Designing a nanobody against a Deinococcus HPr domain-containing protein

The target is an HPr domain-containing protein from Deinococcus, with the sequence: MIFTHQVRDPAGIHARPAALLSIALSKIGARVKITHQTRTADPRSVIQMLSLGALHGSELQVEVQGTPEQALAVQQEFETHL

The starting nanobody, numbered sequentially rather than by an antibody scheme, is: QVQLQESGGGLVQPGGSLRLSCAASGDTFSIDAVGWYRQAPGHQRELVAVKARGGVTMYTESVKGRFTISRDNARKMVYLQMNSLKPEDTAVYYCNAWVKLSRGGWNDVEKYWGQGTQVTVSS

The two are predicted to dock like this:
């Protein structure tokens, strides 16, 4: 499943929110890929997340490979942390 | 309990459009997400689109940009607008709803299903 998430933090993606997201996603178990423009990231890697070049208002394409319930849970964690 | 009934399926040429409708009745206030699945002969039922409470939508990659899920809470209707239809979109389409059974969690849900409506895309 694919959804779009808009980065809400005025400072963009930074280490603390990325680490919190990584922890939350590890509990869900679905495979997740983020695309921003031409860059991709595994959200379980803080370094990859910081390398996306995403700013406040940037749109992330989020792909979830798993059950529909896992995709809904993943989207809820993106809303909470980014 | 929630009851769901689909309508709007039919035969359409490639490149055409259809709008599927799903009428919800019963305890519709408890619905936390609505969705559309499809099943082609010889294939597993696959999720096509989801709309969660709060407005977020999700799509399978093969339909993104062509299909749009929407919900009219006042009329208790869920819609799937299908544009640029392809032969591979041929399937029985099912409306469904999720109701969370525990606070905040998607891992403990009840699902409700319609009976399905046939969509056939053929030249």
């Amino acid at each position: 499943m694919i959804f779009t998430h808009q980065v809400r933090d005025p400072a963009g993606i930074h280490a603390r929110p990325a680490a919190l997201l990584s922890i939350a996603l590890s509990k869900i178990g679905a495979r997740v890929k983020i695309t921003h423009q031409t860059r991709t990231a595994d959200p379980r890697s803080v370094i990859q997340m910081l390398s996306l070049g995403a700013l406040h208002g940037s749109e992330l394409q989020v792909e979830v490979q798993g059950t529909p319930e896992q995709a809904l849970a993943v989207q809820q964690e993106f809303e909470t942390h980014l | 309990q929630v009851q769901l009934q689909e309508s709007g399926g039919g035969l359409v040429q490639p490149g055409g459009s259809l709008r599927l409708s799903c009428a919800a009745s019963g305890d519709t206030f408890s619905i936390d997400a609505v969705g559309w699945y499809r099943q082609a002969p010889g294939h597993q039922r696959e999720l096509v689109a989801v709309k969660a409470r709060g407005g977020v939508t999700m799509y399978t990659e093969s339909v993104k940009g062509r299909f749009t899920i929407s919900r009219d809470n006042a009329r208790k209707m869920v819609y799937l607008q299908m544009n640029s239809l392809k032969p591979e979109d041929t399937a029985v389409y099912y409306c469904n709803a999720w109701v969370k059974l525990s606070r905040g969690g998607w891992n403990d849900v009840e699902k409700y299903w319609g009976q399905g409506t046939q969509v056939t895309v053929s030249s």

All structures and binding effects here are computed predictions, not experimental findings.

We begin with Y59->F in the binder's CDR2, with which the binder is predicted to hold the target more firmly. Both residues make a backbone-to-backbone hydrogen bond with I2, in a target strand, so losing the hydroxyl costs no contact. Elsewhere, binder W98 gains contact with target L72, which may account for the improvement. This variant becomes the baseline, the best design so far.

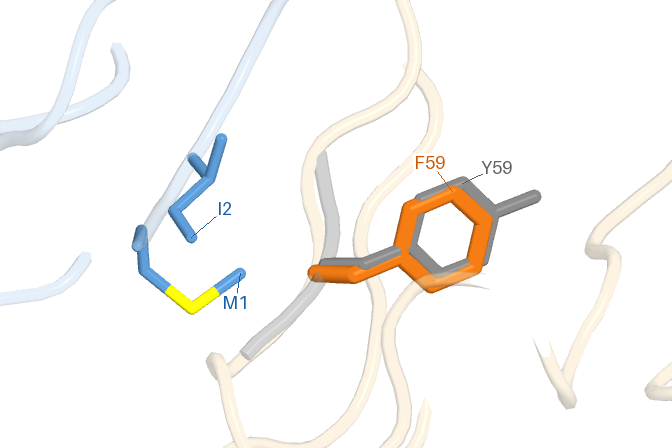
Y59->F near target M1 and I2, with the old side chain in gray, the new one in orange and target residues in blue. These views use one predicted model apiece and draw its polar contacts as dashes; only those that persist from model to model count as bonds in the text.

The N107->Y mutant, changed in CDR3, should bind far less avidly than the baseline. N107 has no lasting contact with the target, yet the variant cannot be placed reliably. The contacts do not explain this, and we keep N107.

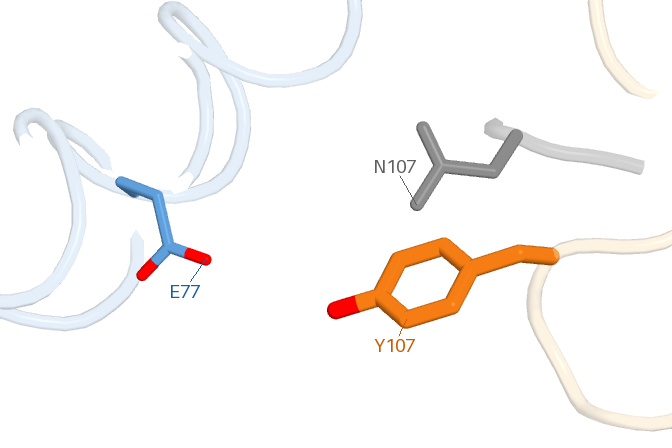
N107->Y overlaid on the baseline pose, near target E77.

Variant K100->E, also in CDR3, behaves in the model as a severely compromised binder. K100 only grazes target Q76, but with glutamate there is no dependable binding arrangement. Reversing the charge may be costly near a target helix that carries the acidic E69 and E79. The lysine stays.

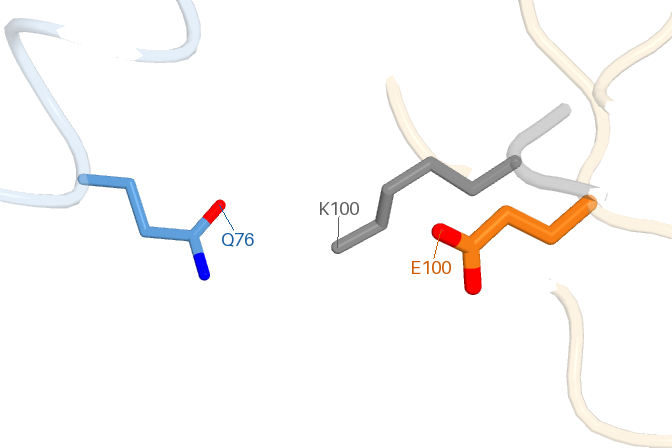
K100->E overlaid on the baseline pose, near target Q76.

The CDR3 substitution W106->L seems, by prediction, to hurt binding badly. The tryptophan lies against target L72 and A73 and hydrogen-bonds to Q76, whereas the variant's placement is uncertain. Leucine has neither the broad ring nor a side-chain hydrogen-bond donor, which probably matters here. We retain W106.

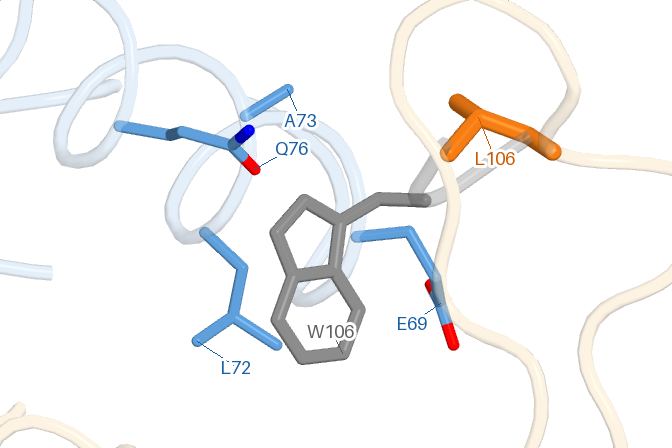
W106->L overlaid on the baseline pose, with target E69, L72, A73 and Q76.

In terms of predicted binding, F59->I/W98->Y/K100->Y makes the binder far inferior to the baseline. Beforehand, F59 bonds to the backbone of target I2, W98 in CDR3 hydrogen-bonds to target E69 and touches L72, and K100 brushes Q76. Afterward, no reliable complex emerges. We cannot blame any single substitution, and we discard all three.

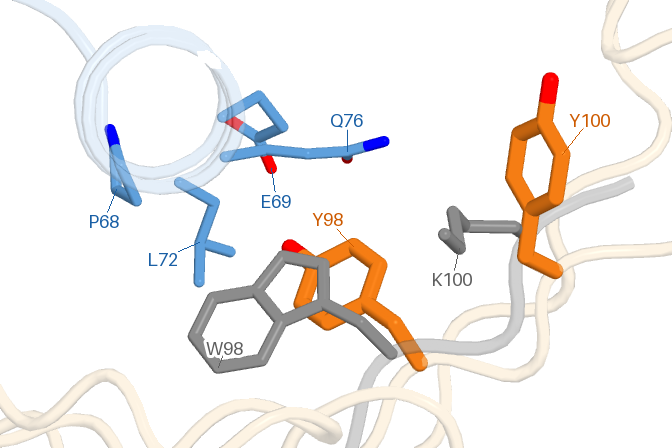
W98->Y and K100->Y overlaid on the baseline pose, with target P68, E69, L72 and Q76.

With A33->R/A52->R/F59->V, the binder is expected to hold the target much less firmly, so the baseline stands. A33 in CDR1 rests against target L72, and A52 in CDR2 just reaches it. The variant has no convincing placement. Long, charged arginines seem poor neighbours for a leucine, though the lost ring at binder position 59 could also be responsible.

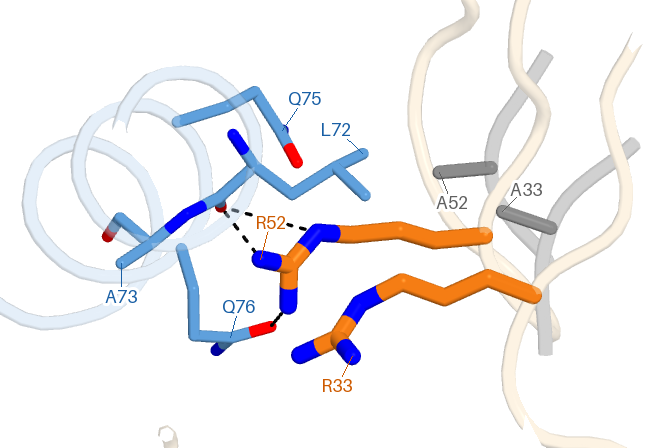
A52->R and A33->R, with target L72, A73, Q75 and Q76.

The A52->L mutant should bind more avidly than the baseline. Where alanine hardly reaches target L72, leucine sits against it. Binder W98 loses its hydrogen bond to target E69, but the added hydrophobic contact apparently outweighs that. We carry L52 forward alongside F59.

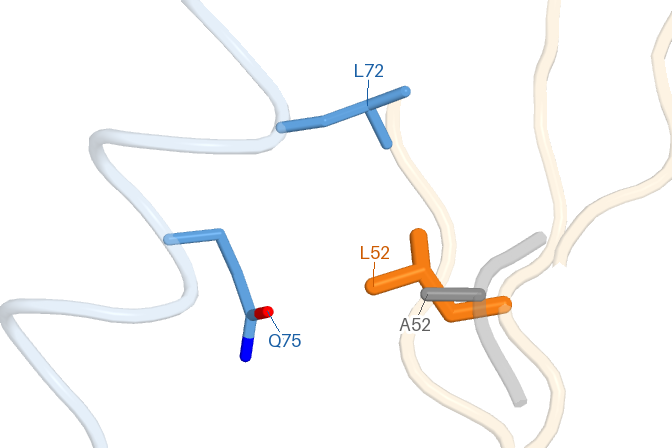
A52->L, with target L72 and Q75.

Variant M58->E/F59->Y/W106->R is modelled as a heavily compromised binder. M58 in CDR2 nestles among target F3, A71, L72 and Q75, F59 pairs with the backbone of I2, and W106 engages L72 and Q76. The variant cannot be positioned with confidence. Putting charges into two largely nonpolar contacts is a plausible cause, although their effects are not separated. Nothing is kept.

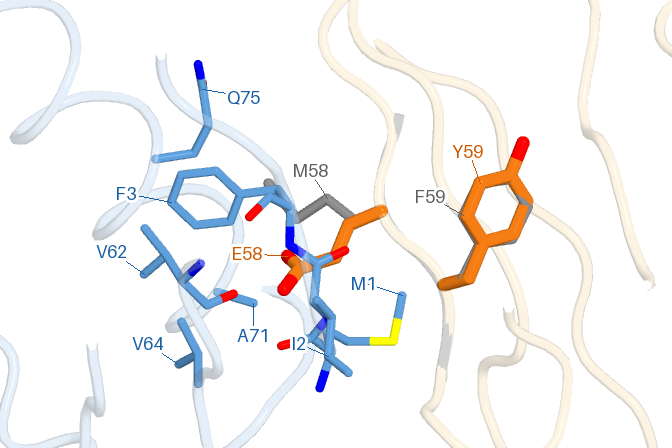
M58->E and F59->Y overlaid on the baseline pose, with target residues including I2, F3, A71 and Q75.

The CDR3 substitution G105->T seems not to matter for predicted binding. Neither residue makes a persistent contact with the target, and the loop evidently accepts a side chain here. The baseline is unchanged.

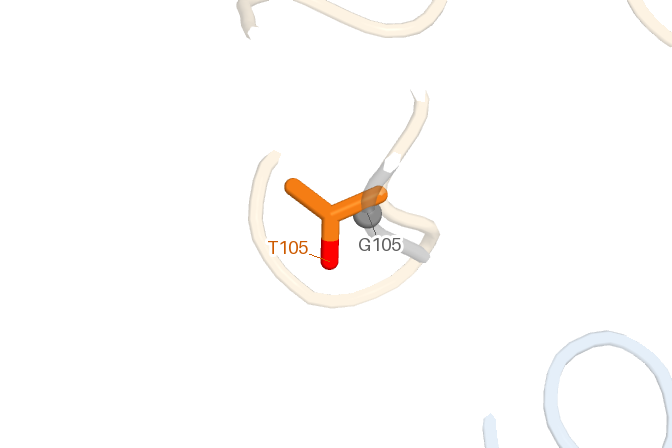
G105->T, with no target residue close enough to be drawn.

For binding, F59->W presumably makes the binder inferior to the baseline. Tryptophan preserves the backbone hydrogen bond and adds contact with target I2, but the binder's framework residue K64 stops touching I2. The larger ring may simply displace a useful neighbour. F59 remains.

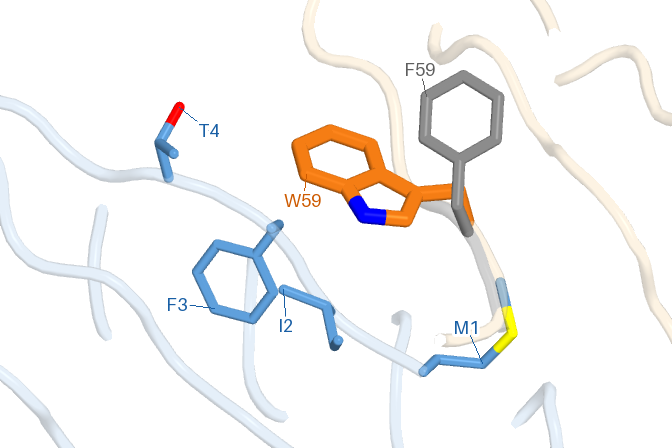
F59->W, with target M1, I2, F3 and T4.

With V50->L/F59->Y/G104->S, the binder is predicted to hold the target about as firmly as before. In CDR2, L50 meets target L72 as valine does, and Y59 keeps the backbone bond to I2. In CDR3, the backbone hydrogen bond from G104 to target Q76 gives way to a glancing contact from serine, and W106 also loses its bond to Q76. Either those bonds are dispensable or something offsets their loss. We stay with the baseline.

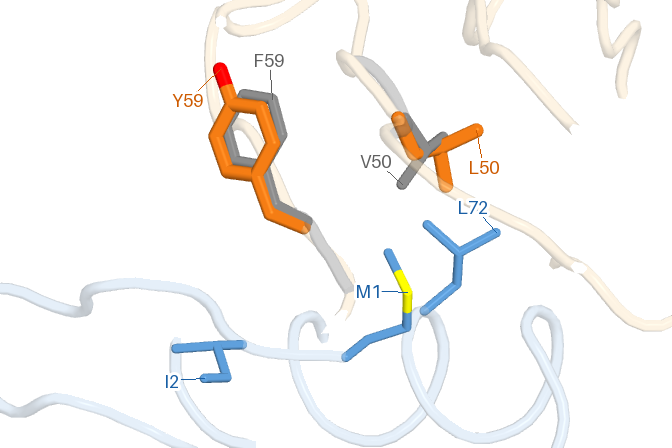
F59->Y and V50->L, with target M1, I2 and L72.

The V50->I/G105->T/N107->Y mutant should bind more avidly than the baseline. I50 maintains the contact with target L72, and T105 remains free of steady contacts. Y107, unlike asparagine, lies against target E69 and A73. That new contact is a tempting explanation, but this step does not isolate it. The same tyrosine fares very poorly in the second step, before L52, I50 and T105 are present, so its effect appears to depend on context. All three substitutions join the baseline.

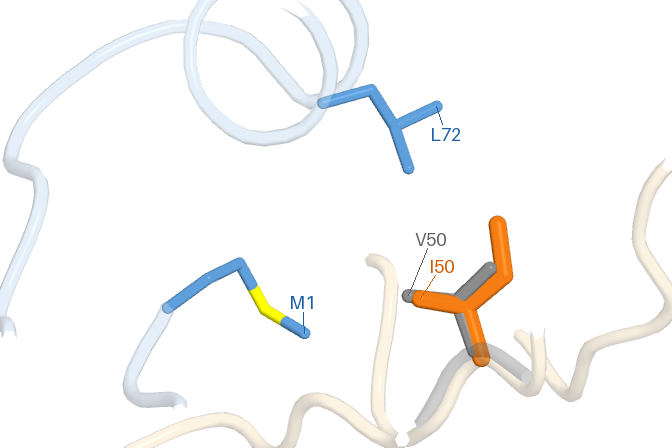
V50->I, with target M1 and L72.

Variant F59->S behaves in the model as a greatly compromised binder. The backbone hydrogen bond to target I2 disappears, serine finds no stable contact, and the binder shifts on the target. Although that bond uses main-chain atoms, an aromatic side chain may be needed to hold them in place. We keep F59.

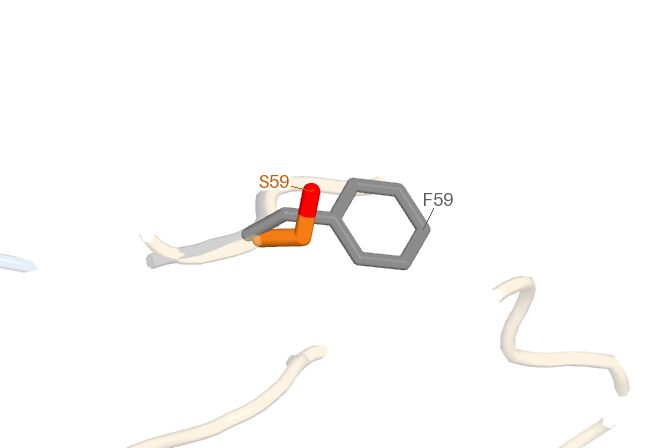
F59->S with the previous binder overlaid on the new pose, and no target residue close enough to be drawn.

The combination T57->Y/F59->Y/G104->N seems to hurt predicted binding severely. In the baseline, T57 in CDR2 skims target I2 and F3, while F59 and G104 make backbone bonds to I2 and Q76. The variant yields no trustworthy arrangement and is dropped. Since Y59 is tolerated in other designs, crowding by Y57 beside the target strand is a candidate cause, but an unproven one.

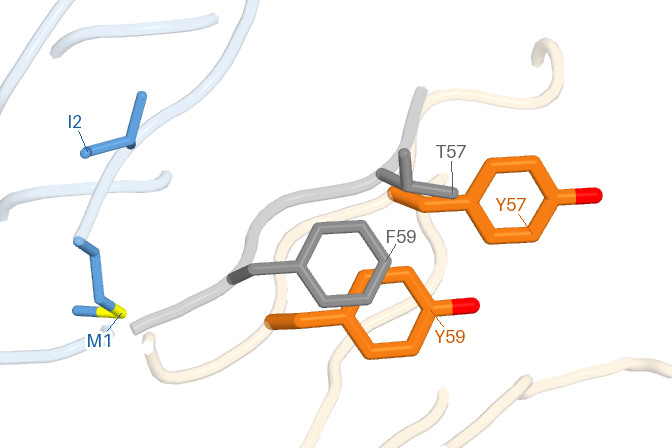
T57->Y and F59->Y, with target M1 and I2.

In terms of binding, V56->Y in CDR2 presumably makes the binder far inferior to the baseline. Tyrosine keeps valine's contact with target Q75 and even adds a hydrogen bond to E79. The contacts therefore do not explain the result, a reminder that an extra bond need not improve a design. V56 stays.

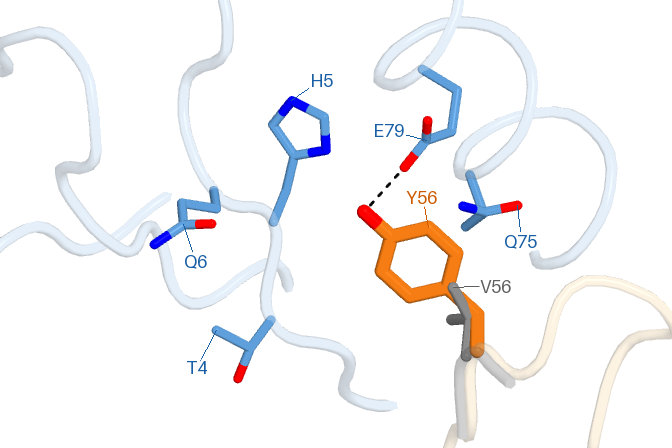
V56->Y, with target residues including Q75 and E79.

With I50->M/G104->N/Y107->F, the binder is expected to hold the target about as firmly as the baseline does. M50 still meets target L72, and N104 retains the backbone bond to Q76. F107 covers target E69 and A73 and also reaches Q70, suggesting that the tyrosine hydroxyl is dispensable. The tolerance of N104 also strengthens the suspicion about Y57. With no gain, the baseline holds.

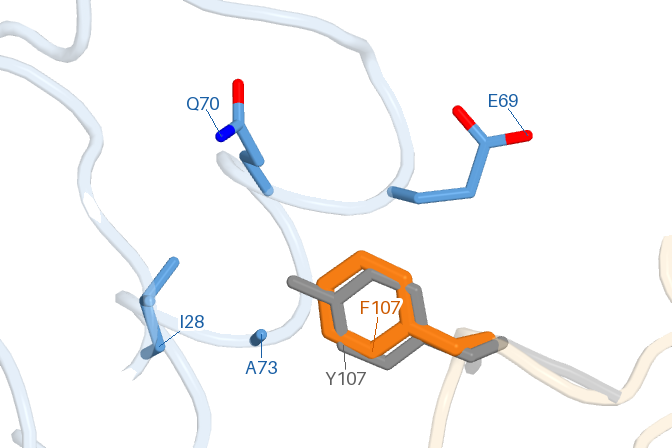
Y107->F, with target I28, E69, Q70 and A73.

The Y107->I mutant should bind much less avidly than the baseline. Tyrosine spans target E69 and A73, whereas isoleucine makes no sustained contact. In this background, hydrophobicity alone appears insufficient, and the reach and flat face of a ring probably matter. We retain Y107.

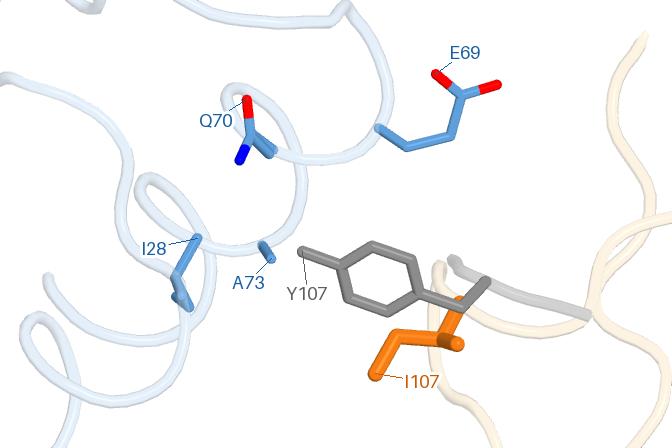
Y107->I, with target I28, E69, Q70 and A73.

Variant W98->N is predicted to be a badly compromised binder. W98 covers target P68, E69 and L72, and with asparagine the binder cannot be placed reliably. A small polar side chain presumably cannot replace that broad surface, so the tryptophan stays.

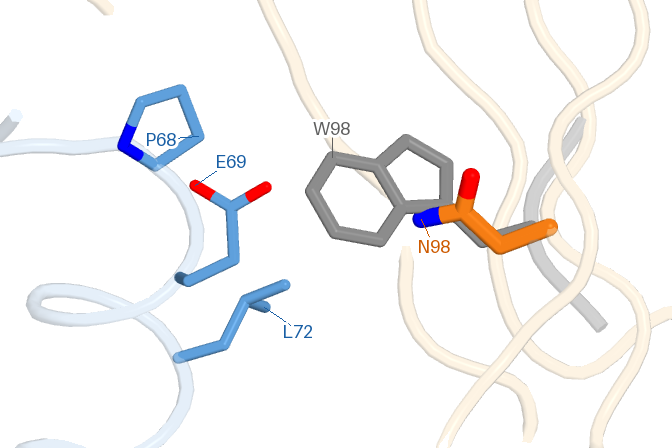
W98->N overlaid on the baseline pose, with target P68, E69 and L72.

The best design overall carries V50->I/A52->L/Y59->F/G105->T/N107->Y. It is predicted to bind far better than the starting nanobody, with a confidently modelled interface, and its sequence is: QVQLQESGGGLVQPGGSLRLSCAASGDTFSIDAVGWYRQAPGHQRELVAIKLRGGVTMFTESVKGRFTISRDNARKMVYLQMNSLKPEDTAVYYCNAWVKLSRGTWYDVEKYWGQGTQVTVSS

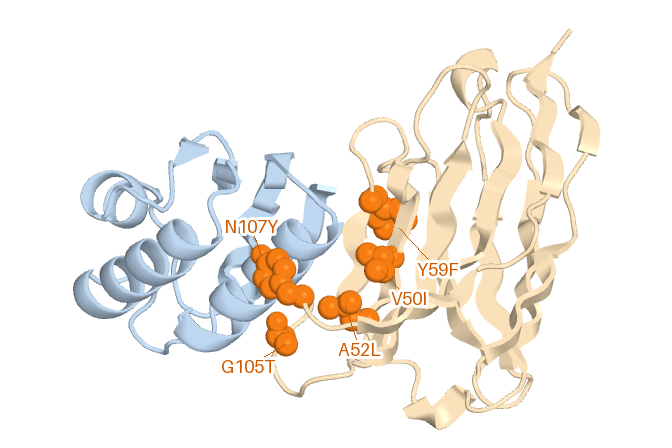
The final complex, with the target in pale blue, the binder in pale orange and the side chains that differ from the start as orange spheres.

For this target, the predictions favor a hydrophobic surface around its helical residue L72, supplied by binder I50, L52, M58, W98 and W106. Position 50 appears to accept several aliphatic side chains, position 52 prefers leucine to alanine, and both tryptophans are best preserved. With the other substitutions in place, an aromatic ring at binder position 107 suits target E69 and A73. At the target's strand, the predictions favor phenylalanine at binder position 59, which keeps the backbone bond to I2 without the bulk of tryptophan.

Around this core, binder L47 touches target M1 and P68, V56 meets Q75, K64 hydrogen-bonds to Q61, G104 bonds through its backbone to Q76, and K111 forms a salt bridge with E69. Of these, L47, K64 and K111 are untested. The predictions argue against serine or tryptophan at binder position 59, tyrosine at 56, glutamate at 100, and small or aliphatic replacements for the CDR3 rings. More tentatively, since the evidence comes from combined substitutions, they disfavor charged side chains around target L72 and a bulky residue at binder position 57.